Ribosome-binding factor A, here from the Patescibacteria group, posed a problem of mixed chemistry. The site ran from a helix through a loop into a strand, with hydrophobic side chains lying close to charges of both signs. A nanobody binding there had to cover the greasy parts without leaving charged or polar groups, its own or the target's, stranded away from water. All structures here were models, and every verdict on binding was a prediction drawn from a modelled interface, with nothing measured.

Target sequence: MTELRVKRFNELIKIELGKIIFDFLDVKPGVLVTVTRVITAPDLFSAAIFISVYPDSKANETFNKLNRLVYQIQQLLNKKLKVRPVPKIIFKRDINPEEAARVEELLKNINE

Starting nanobody: QVQLQESGGGLVQAGGSLRLSCAASGNFFRIGRMGWYRQAPGKEREFVAGINRFGNPNYADSVKGRFTISRDNAKNTVYLQMNSLKPEDTAVYYCAVEAMPLDNPGSFFYYWGQGTQVTVSS

The two are predicted to dock like this:
């Protein structure tokens, strides 16, 4: 898969997951949740979904809620992308670029 | 970015009614939840009512049955109909809107209005 095609696919997943989280997750007012990056394994079986939460004081609660709902979120994503390969999603906190790079490396090794 | 225009506040006697409006404009991919919060002097800002983009409302217990939230998705506008107003409803009312900005789709932020004063006299 070309780099451009992978980037387009990651962006599509980011947008659709953003919509699902936006509509499905009951986040309290003043809490911002962002899908900041999507890193798809080369075989397209899994994707790391990096989440940023503001303010930090709400991050743990929000992340725990996302993890409790991951199966439901996955099913909604699958419905949205039913005519496309849909990787299994794994939520990660986006706290720094070094950590994101480490997760990307691990996903590559697991799914190669 | 996203700008909010609030209107409809003012002074009203107890038992009276007011209707607040808040219109969202700017560069957004999608408007999500919209809602109203209020802050009385010396108190923290508190949730009043919210409505998701499918029209499903949620209310604070203190306003259930008296306040009705609604939205017009074509105008990106949220409304708060406030009936049977009480002096304890006196506060600055803030509109809050969740939006995905065009320049960062998939990300979403809350935007706040400047606030409108609602004063309920006994």
């Amino acid at each position: 898969m070309t780099e451009l095609r992978v980037k387009r696919f990651n962006e599509l997943i980011k947008i659709e997951l953003g919509k699902i989280i936006f509509d499905f997750l009951d986040v309290k007012p003043g809490v911002l949740v962002t899908v900041t990056r999507v890193i798809t394994a080369p075989d397209l079986f899994s994707a790391a979904i990096f989440i940023s939460v503001y303010p930090d004081s709400k991050a743990n609660e929000t992340f725990n809620k996302l993890n409790r709902l991951v199966y439901q979120i996955q099913q909604l994503l699958n419905k949205k992308l039913k005519v496309r390969p849909v990787p299994k999603i794994i939520f990660k906190r986006d706290i720094n670029p070094e950590e994101a790079a480490r997760v990307e490396e691990l996903l590559k090794n697991i799914n190669e | 970015q996203v700008q909010l225009q609030e209107s409809g506040g003012g002074l009203v006697q107890a038992g009276g009614s007011l209707r607040l409006s808040c219109a969202a404009s700017g560069n957004f991919f999608r408007i999500g939840r919209m809602g109203w919060y209020r802050q009385a002097p010396g108190k923290e800002r508190e949730f009043v009512a919210g409505i998701n983009r499918f029209g499903n409302p949620n209310y604070a217990d203190s306003v259930k049955g008296r306040f009705t939230i609604s939205r017009d998705n074509a105008k990106n506008t949220v409304y708060l109909q406030m009936n049977s107003l009480k002096p304890e409803d006196t506060a600055v009312y803030y509109c809050a809107v969740e939006a995905m900005p065009l320049d960062n789709p998939g990300s979403f932020f809350y935007y706040w209005g400047q606030g409108t004063q609602v004063t309920v006299s006994s």

Residues are numbered sequentially along each chain, with no antibody numbering scheme. Each candidate was made from the best design so far, called the parent, and compared with it.

The first candidate combined Ser107Glu and Phe108Trp in the binder's CDR3. The starting design had no reliable placement on the target, so neither old residue had contacts to describe. The pair was predicted to be harmful and was dropped. This candidate could not be placed reliably either, which left the loss without a structural explanation.

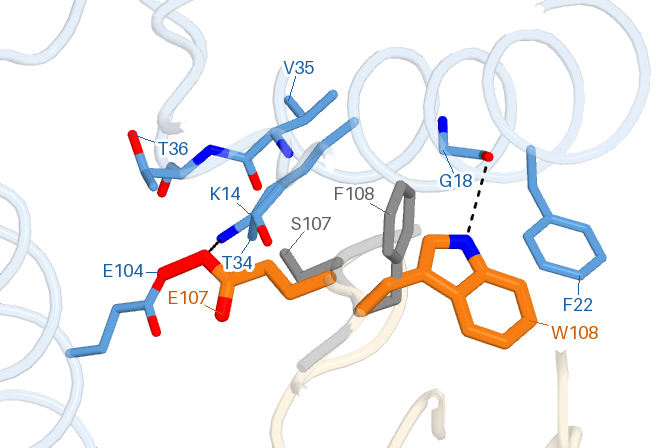
Ser107Glu and Phe108Trp near target Lys14, Phe22 and Thr34 to Thr36, with old side chains gray, new ones orange and target residues blue. These views use one predicted model apiece and draw its polar contacts as dashes; the text goes by what most predictions agree on, which may be fewer bonds.

Ser107Ala revisited one of those positions, simply removing the serine hydroxyl. It scored above the starting design and became the parent. The nanobody now settled into a definite pose, with Ala107 brushing Val35 and Thr36 of the target. A methyl may have suited that spot better than a hydroxyl needing a partner, though such light contact hardly explained the whole effect.

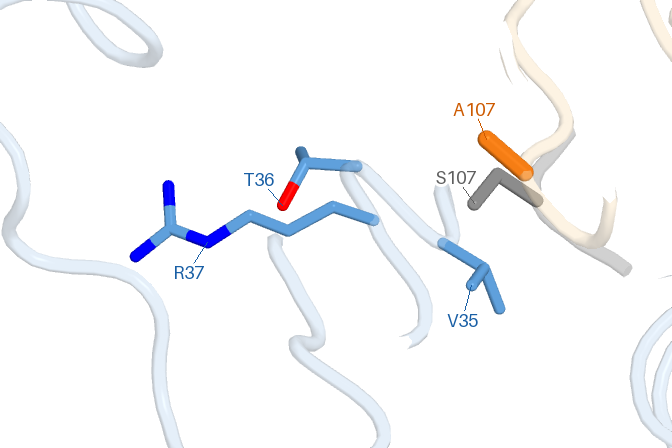
Ser107Ala beside target Val35, Thr36 and Arg37.

Phe109Glu replaced a CDR3 ring that lay against the target's Thr34 and Thr36. The result was a large predicted loss, and the model no longer found a dependable pose. In this parent's arrangement, the ring probably supplied cover for the strand that a carboxylate could not.

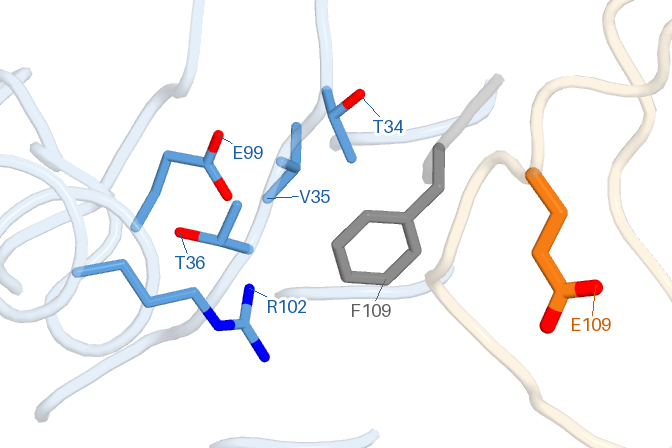
Phe109Glu with target Thr34, Val35 and Thr36.

Met100His was then paired with Phe109Glu. The binder's Met100, also in CDR3, rested on Gly18, Lys19 and Phe22 of the target helix, while Phe109 covered the two threonines. This candidate scored far below the parent and had no settled pose. Since Phe109Glu had done as much alone, the result said little about the histidine.

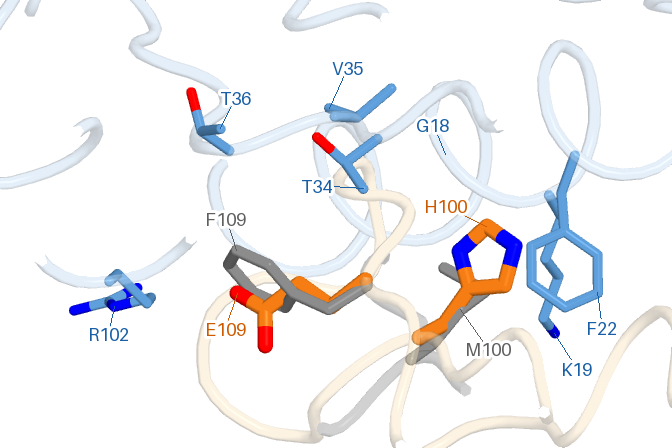
Met100His and Phe109Glu with target Gly18, Lys19, Phe22, Thr34 and Thr36.

Two conservative edits came together in Arg30Lys and Phe109Tyr. Arg30, in CDR1, leaned on the target's Phe22 and formed a salt bridge with its Asp23, and Phe109 still lay on the strand. The combination was predicted to be very harmful, and the placement became uncertain. Keeping a positive charge and an aromatic ring was not enough, but the cost could have come from the missing guanidinium, the added hydroxyl or both.

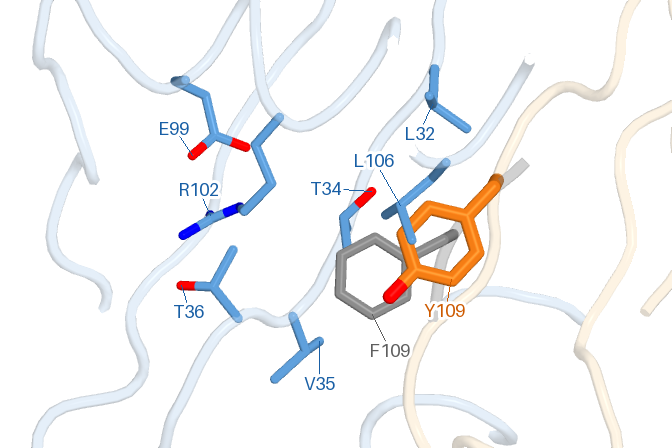
Phe109Tyr with target Leu32, Thr34 and Thr36.

Arg53Asp reversed the charge of a CDR2 residue that also formed a salt bridge with the target's Asp23. A large predicted loss followed, with no convincing pose. The edit removed an ion pair and would have set one carboxylate near another, and either could have contributed.

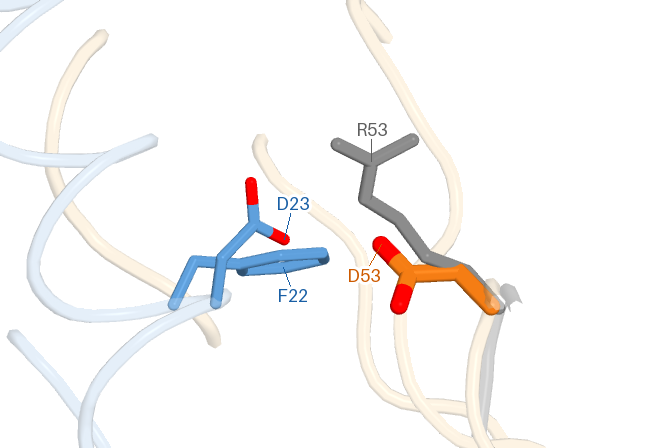
Arg53Asp facing target Phe22 and Asp23.

The next candidate carried Ile31Gly and Phe108Glu. Ile31, in CDR1, only grazed the target's Phe22. Phe108 nestled against Ile21, Phe22, Thr34 and Val35, and its backbone hydrogen-bonded to that of Val35. The pair scored far below the parent and could not be placed with confidence. Putting a charge into that hydrophobic patch was the likelier cause, although the glycine might also have loosened CDR1.

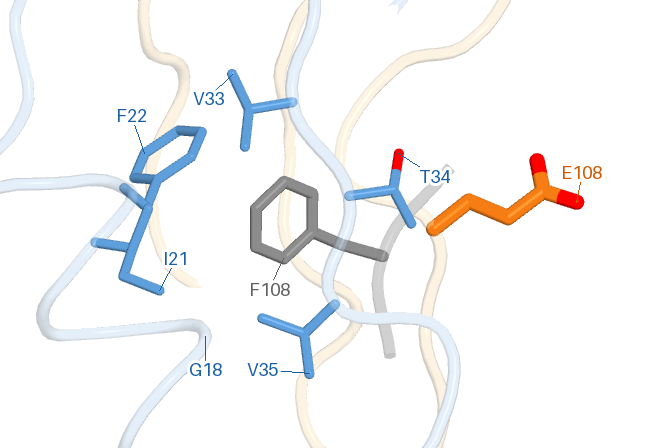
Phe108Glu among target Gly18, Ile21, Phe22, Thr34 and Val35.

Leu102Pro and Phe109Gln both altered CDR3, one at a residue with no lasting target contact and the other at the ring over Thr34 and Thr36. Together they were predicted to be very harmful, and the pose was lost. That fitted a preference for phenylalanine at 109 in this parent, but a proline could have distorted the loop on its own.

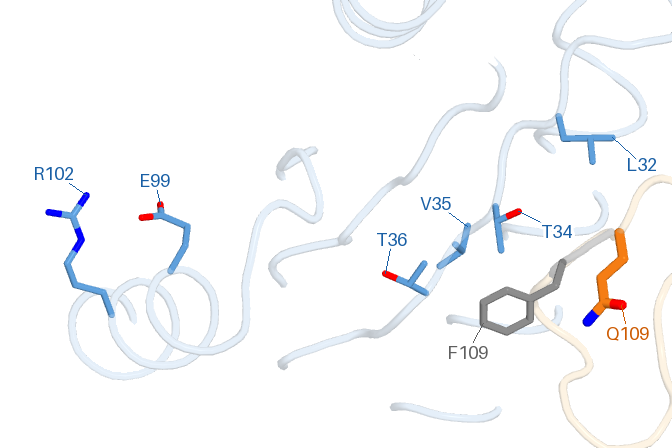
Phe109Gln with target Leu32, Thr34 and Thr36.

Met100His was next tried alone, changing the side chain that lay across the target's Gly18, Lys19 and Phe22. It brought a large predicted loss and left no reliable pose. A glycine leaves a hollow on a helix surface, and flexible, nonpolar methionine probably filled this one better than a rigid, polar imidazole could.

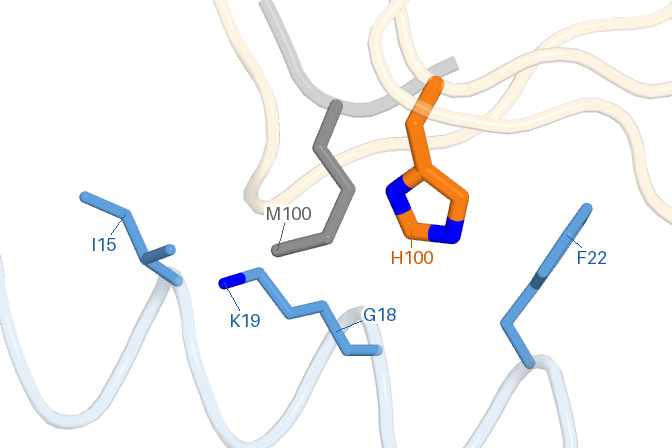
Met100His against target Ile15, Gly18, Lys19 and Phe22.

Gly106Phe added a ring where the binder's CDR3 passed lightly over the target's Lys14, Ile15, Gly18, Val35 and Val38. The candidate scored far below the parent, with no definite placement. With helix and strand both so close, there was probably no room for a large side chain, and the loop may also have needed glycine's backbone freedom.

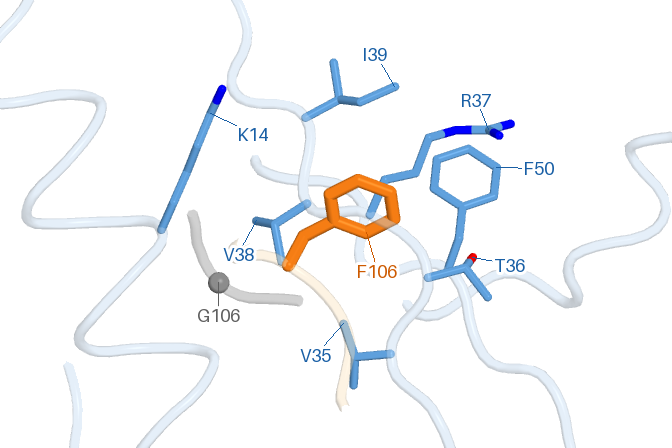
Gly106Phe near target Lys14 and Val35 to Ile39.

Tyr111Glu changed a residue at the end of CDR3 that made no steady contact with the target. It was predicted to be harmful, though less severely than the preceding edit, and the pose became unreliable. Interface contacts did not explain this; the tyrosine may have helped support the loop.

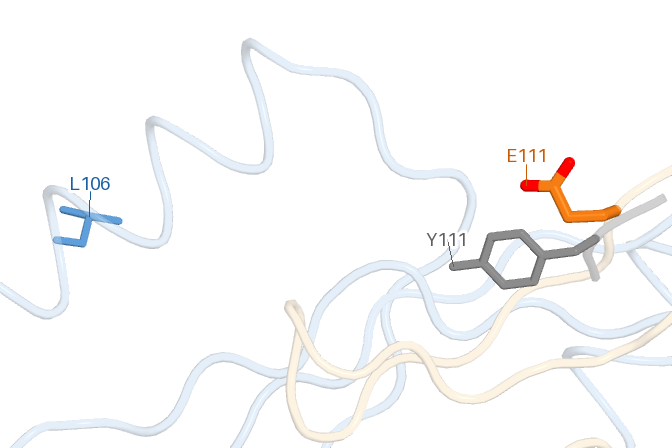
Tyr111Glu with target Leu106.

Gly32Leu and Gly106Asp gave side chains to two binder glycines. The first, in CDR1, just reached the target's Phe22, and the second skimmed the helix and strand. The outcome was a large predicted loss with no stable placement. Crowding or backbone strain at 106 would fit both this result and Gly106Phe, but the leucine's share remained unknown.

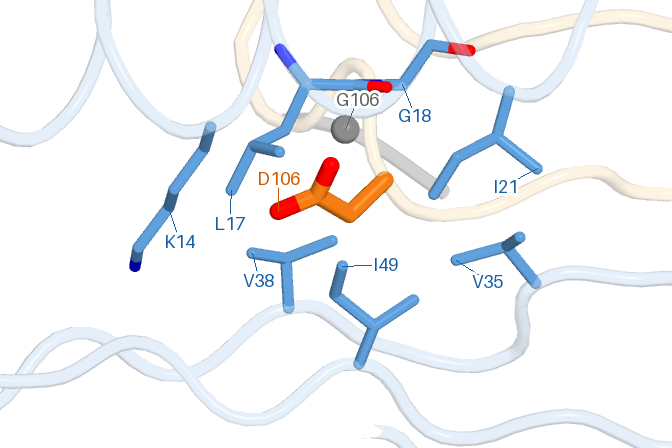
Gly106Asp near target Lys14, Gly18, Val35 and Val38.

Arg30Asn put a short, neutral amide in place of the arginine that touched the target's Phe22 and paired with its Asp23. This edit was predicted to be very harmful, and no trustworthy pose emerged. Asparagine presumably lacked both the length to lie along the ring and the charge to complement the aspartate.

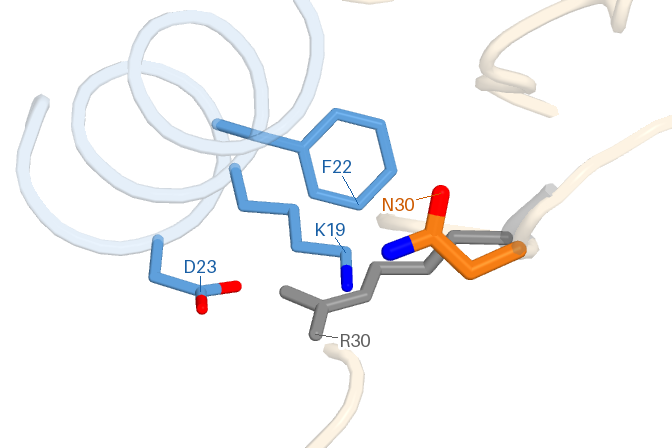
Arg30Asn with target Lys19, Phe22 and Asp23.

Pro105Arg came with Tyr111Phe. In the parent's CDR3, Pro105 made glancing contact with the target's Glu11, Lys14 and Ile15, while Tyr111 had no regular partner on the target. The candidate scored far below the parent and lost its pose. The arginine might have relaxed a turn or brought its charge too near Lys14, but the two edits were never separated.

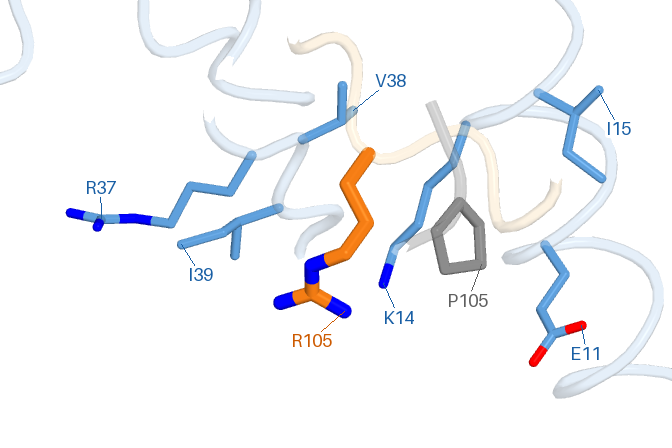
Pro105Arg near target Glu11, Lys14 and Ile15.

Arg53Thr exchanged the CDR2 partner of the target's Asp23 for a small, uncharged residue. It too gave a large predicted loss and an uncertain placement. Since a neutral residue failed as aspartate had, repulsion was not needed to explain the results at 53, and the missing arginine and its salt bridge were the likely common cause.

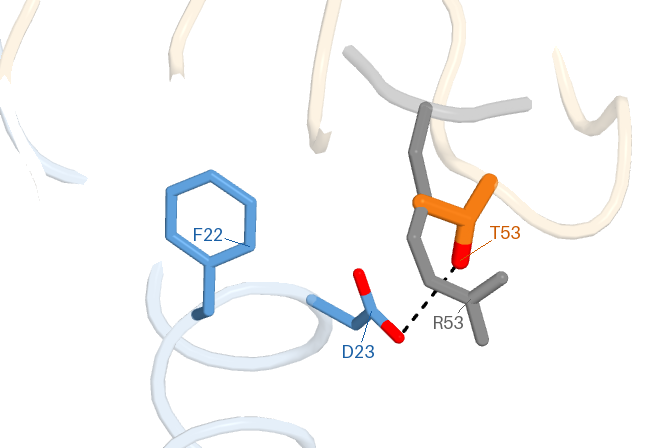
Arg53Thr facing target Phe22 and Asp23.

Phe29Tyr in CDR1 was combined with Glu98Leu in CDR3. Phe29 had no persistent target contact, whereas Glu98 pressed against the target's Phe22. The pair produced a large predicted gain and became the parent, joining Ser107Ala. Tyr29 lay on the target's Ile15 and Lys19, and Leu98 touched both Phe22 and Val27. Trading a carboxylate for a hydrocarbon beside those residues made chemical sense, but neither edit was tested alone.

The pose also shifted. The binder's Arg33 gained a salt bridge with the target's Asp26, while coming close to the like charge of Lys28. Framework Tyr37 took over from Phe47 against the target's Pro29. The binder's Phe108 gave up its packing on Thr34 and its backbone hydrogen bond to Val35.

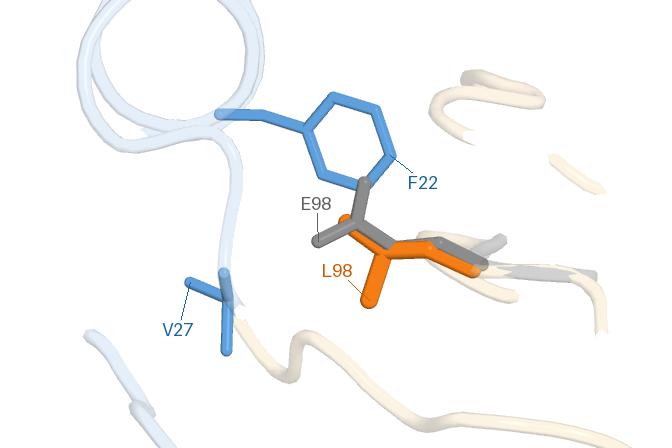
Glu98Leu beside target Phe22 and Val27.

Phe109Glu was then made in this new parent, where the ring rested on the target's Leu32, Leu106 and Ile110 instead of the threonines. This time the edit was predicted to be helpful, and it was carried forward. Glu109 made no steady target contact, and the binder's Phe54 lost its packing on Asp23. Those losses did not explain the gain. Perhaps the shifted pose no longer depended on the ring and let the glutamate face solvent, an option the earlier pose may not have offered.

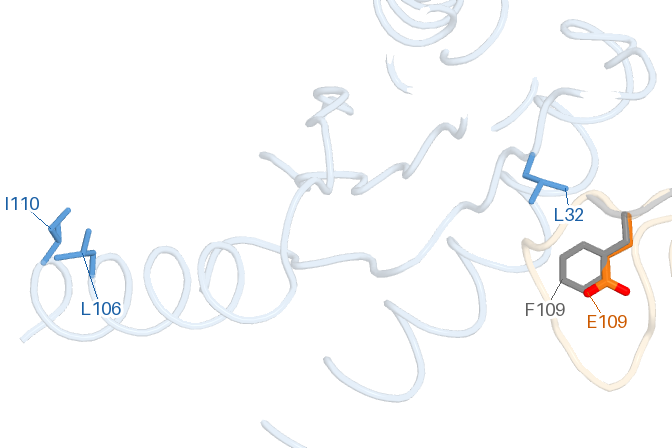
Phe109Glu with target Leu32, Leu106 and Ile110.

Arg30Pro and Met100His altered two binder residues facing the helix. Arg30 now lay along the target's Lys19 and Phe22 and still paired with Asp23, while Met100 covered Gly18, Lys19 and Phe22. The candidate scored far below the parent, had no reliable pose and was dropped. Both positions had been sensitive to single edits before the shift, so either could have been responsible.

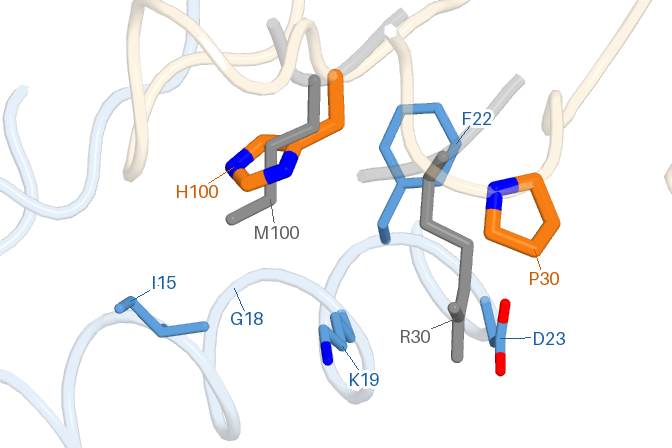
Arg30Pro and Met100His with target Gly18, Lys19, Phe22 and Asp23.

The best design overall carried Phe29Tyr, Glu98Leu, Ser107Ala and Phe109Glu. It had a confidently modelled interface and was predicted to bind far better than the starting nanobody.

Final nanobody: QVQLQESGGGLVQAGGSLRLSCAASGNFYRIGRMGWYRQAPGKEREFVAGINRFGNPNYADSVKGRFTISRDNAKNTVYLQMNSLKPEDTAVYYCAVLAMPLDNPGAFEYYWGQGTQVTVSS

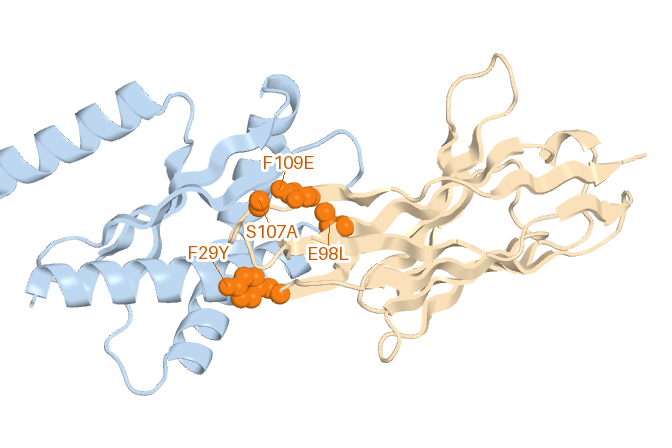
The whole final complex, with the target pale blue, the binder pale orange and side chains that differ from the start as orange spheres.

For this target, the predictions favored nonpolar cover around its Phe22 and Gly18, supplied by leucine at binder position 98, methionine at 100 and phenylalanine at 108. They also favored long cationic side chains at the neighboring acids, with Arg30 and Arg53 meeting the target's Asp23 and Arg33 meeting Asp26. Single edits supported the roles of Arg30, Arg53 and Met100, while the other assignments rested on paired edits or modelled contacts.

Around that center, the binder's aromatic residues covered the margins. Tyr29 lay on the target's Ile15 and Lys19, and Tyr37, Tyr110 and Trp112 gathered around its Pro29, with Tyr110 also hydrogen-bonding to the backbone of Val27. Along the strand, the models favored glycine at binder position 106 and alanine at 107, with the backbones of Gly106 and Phe108 bonding to the target's Val35 and Val33 respectively.

The predictions argued against shortening or neutralizing the arginines at 30 and 53, putting a polar ring at 100, adding bulk at 106 and, less directly, placing acids in the hydrophobic center. Even a residue without steady contact, such as Tyr111, was not necessarily free to change. The preference at 109 depended on the parent: phenylalanine was favored while it covered the strand's threonines, and glutamate only after the pose had shifted.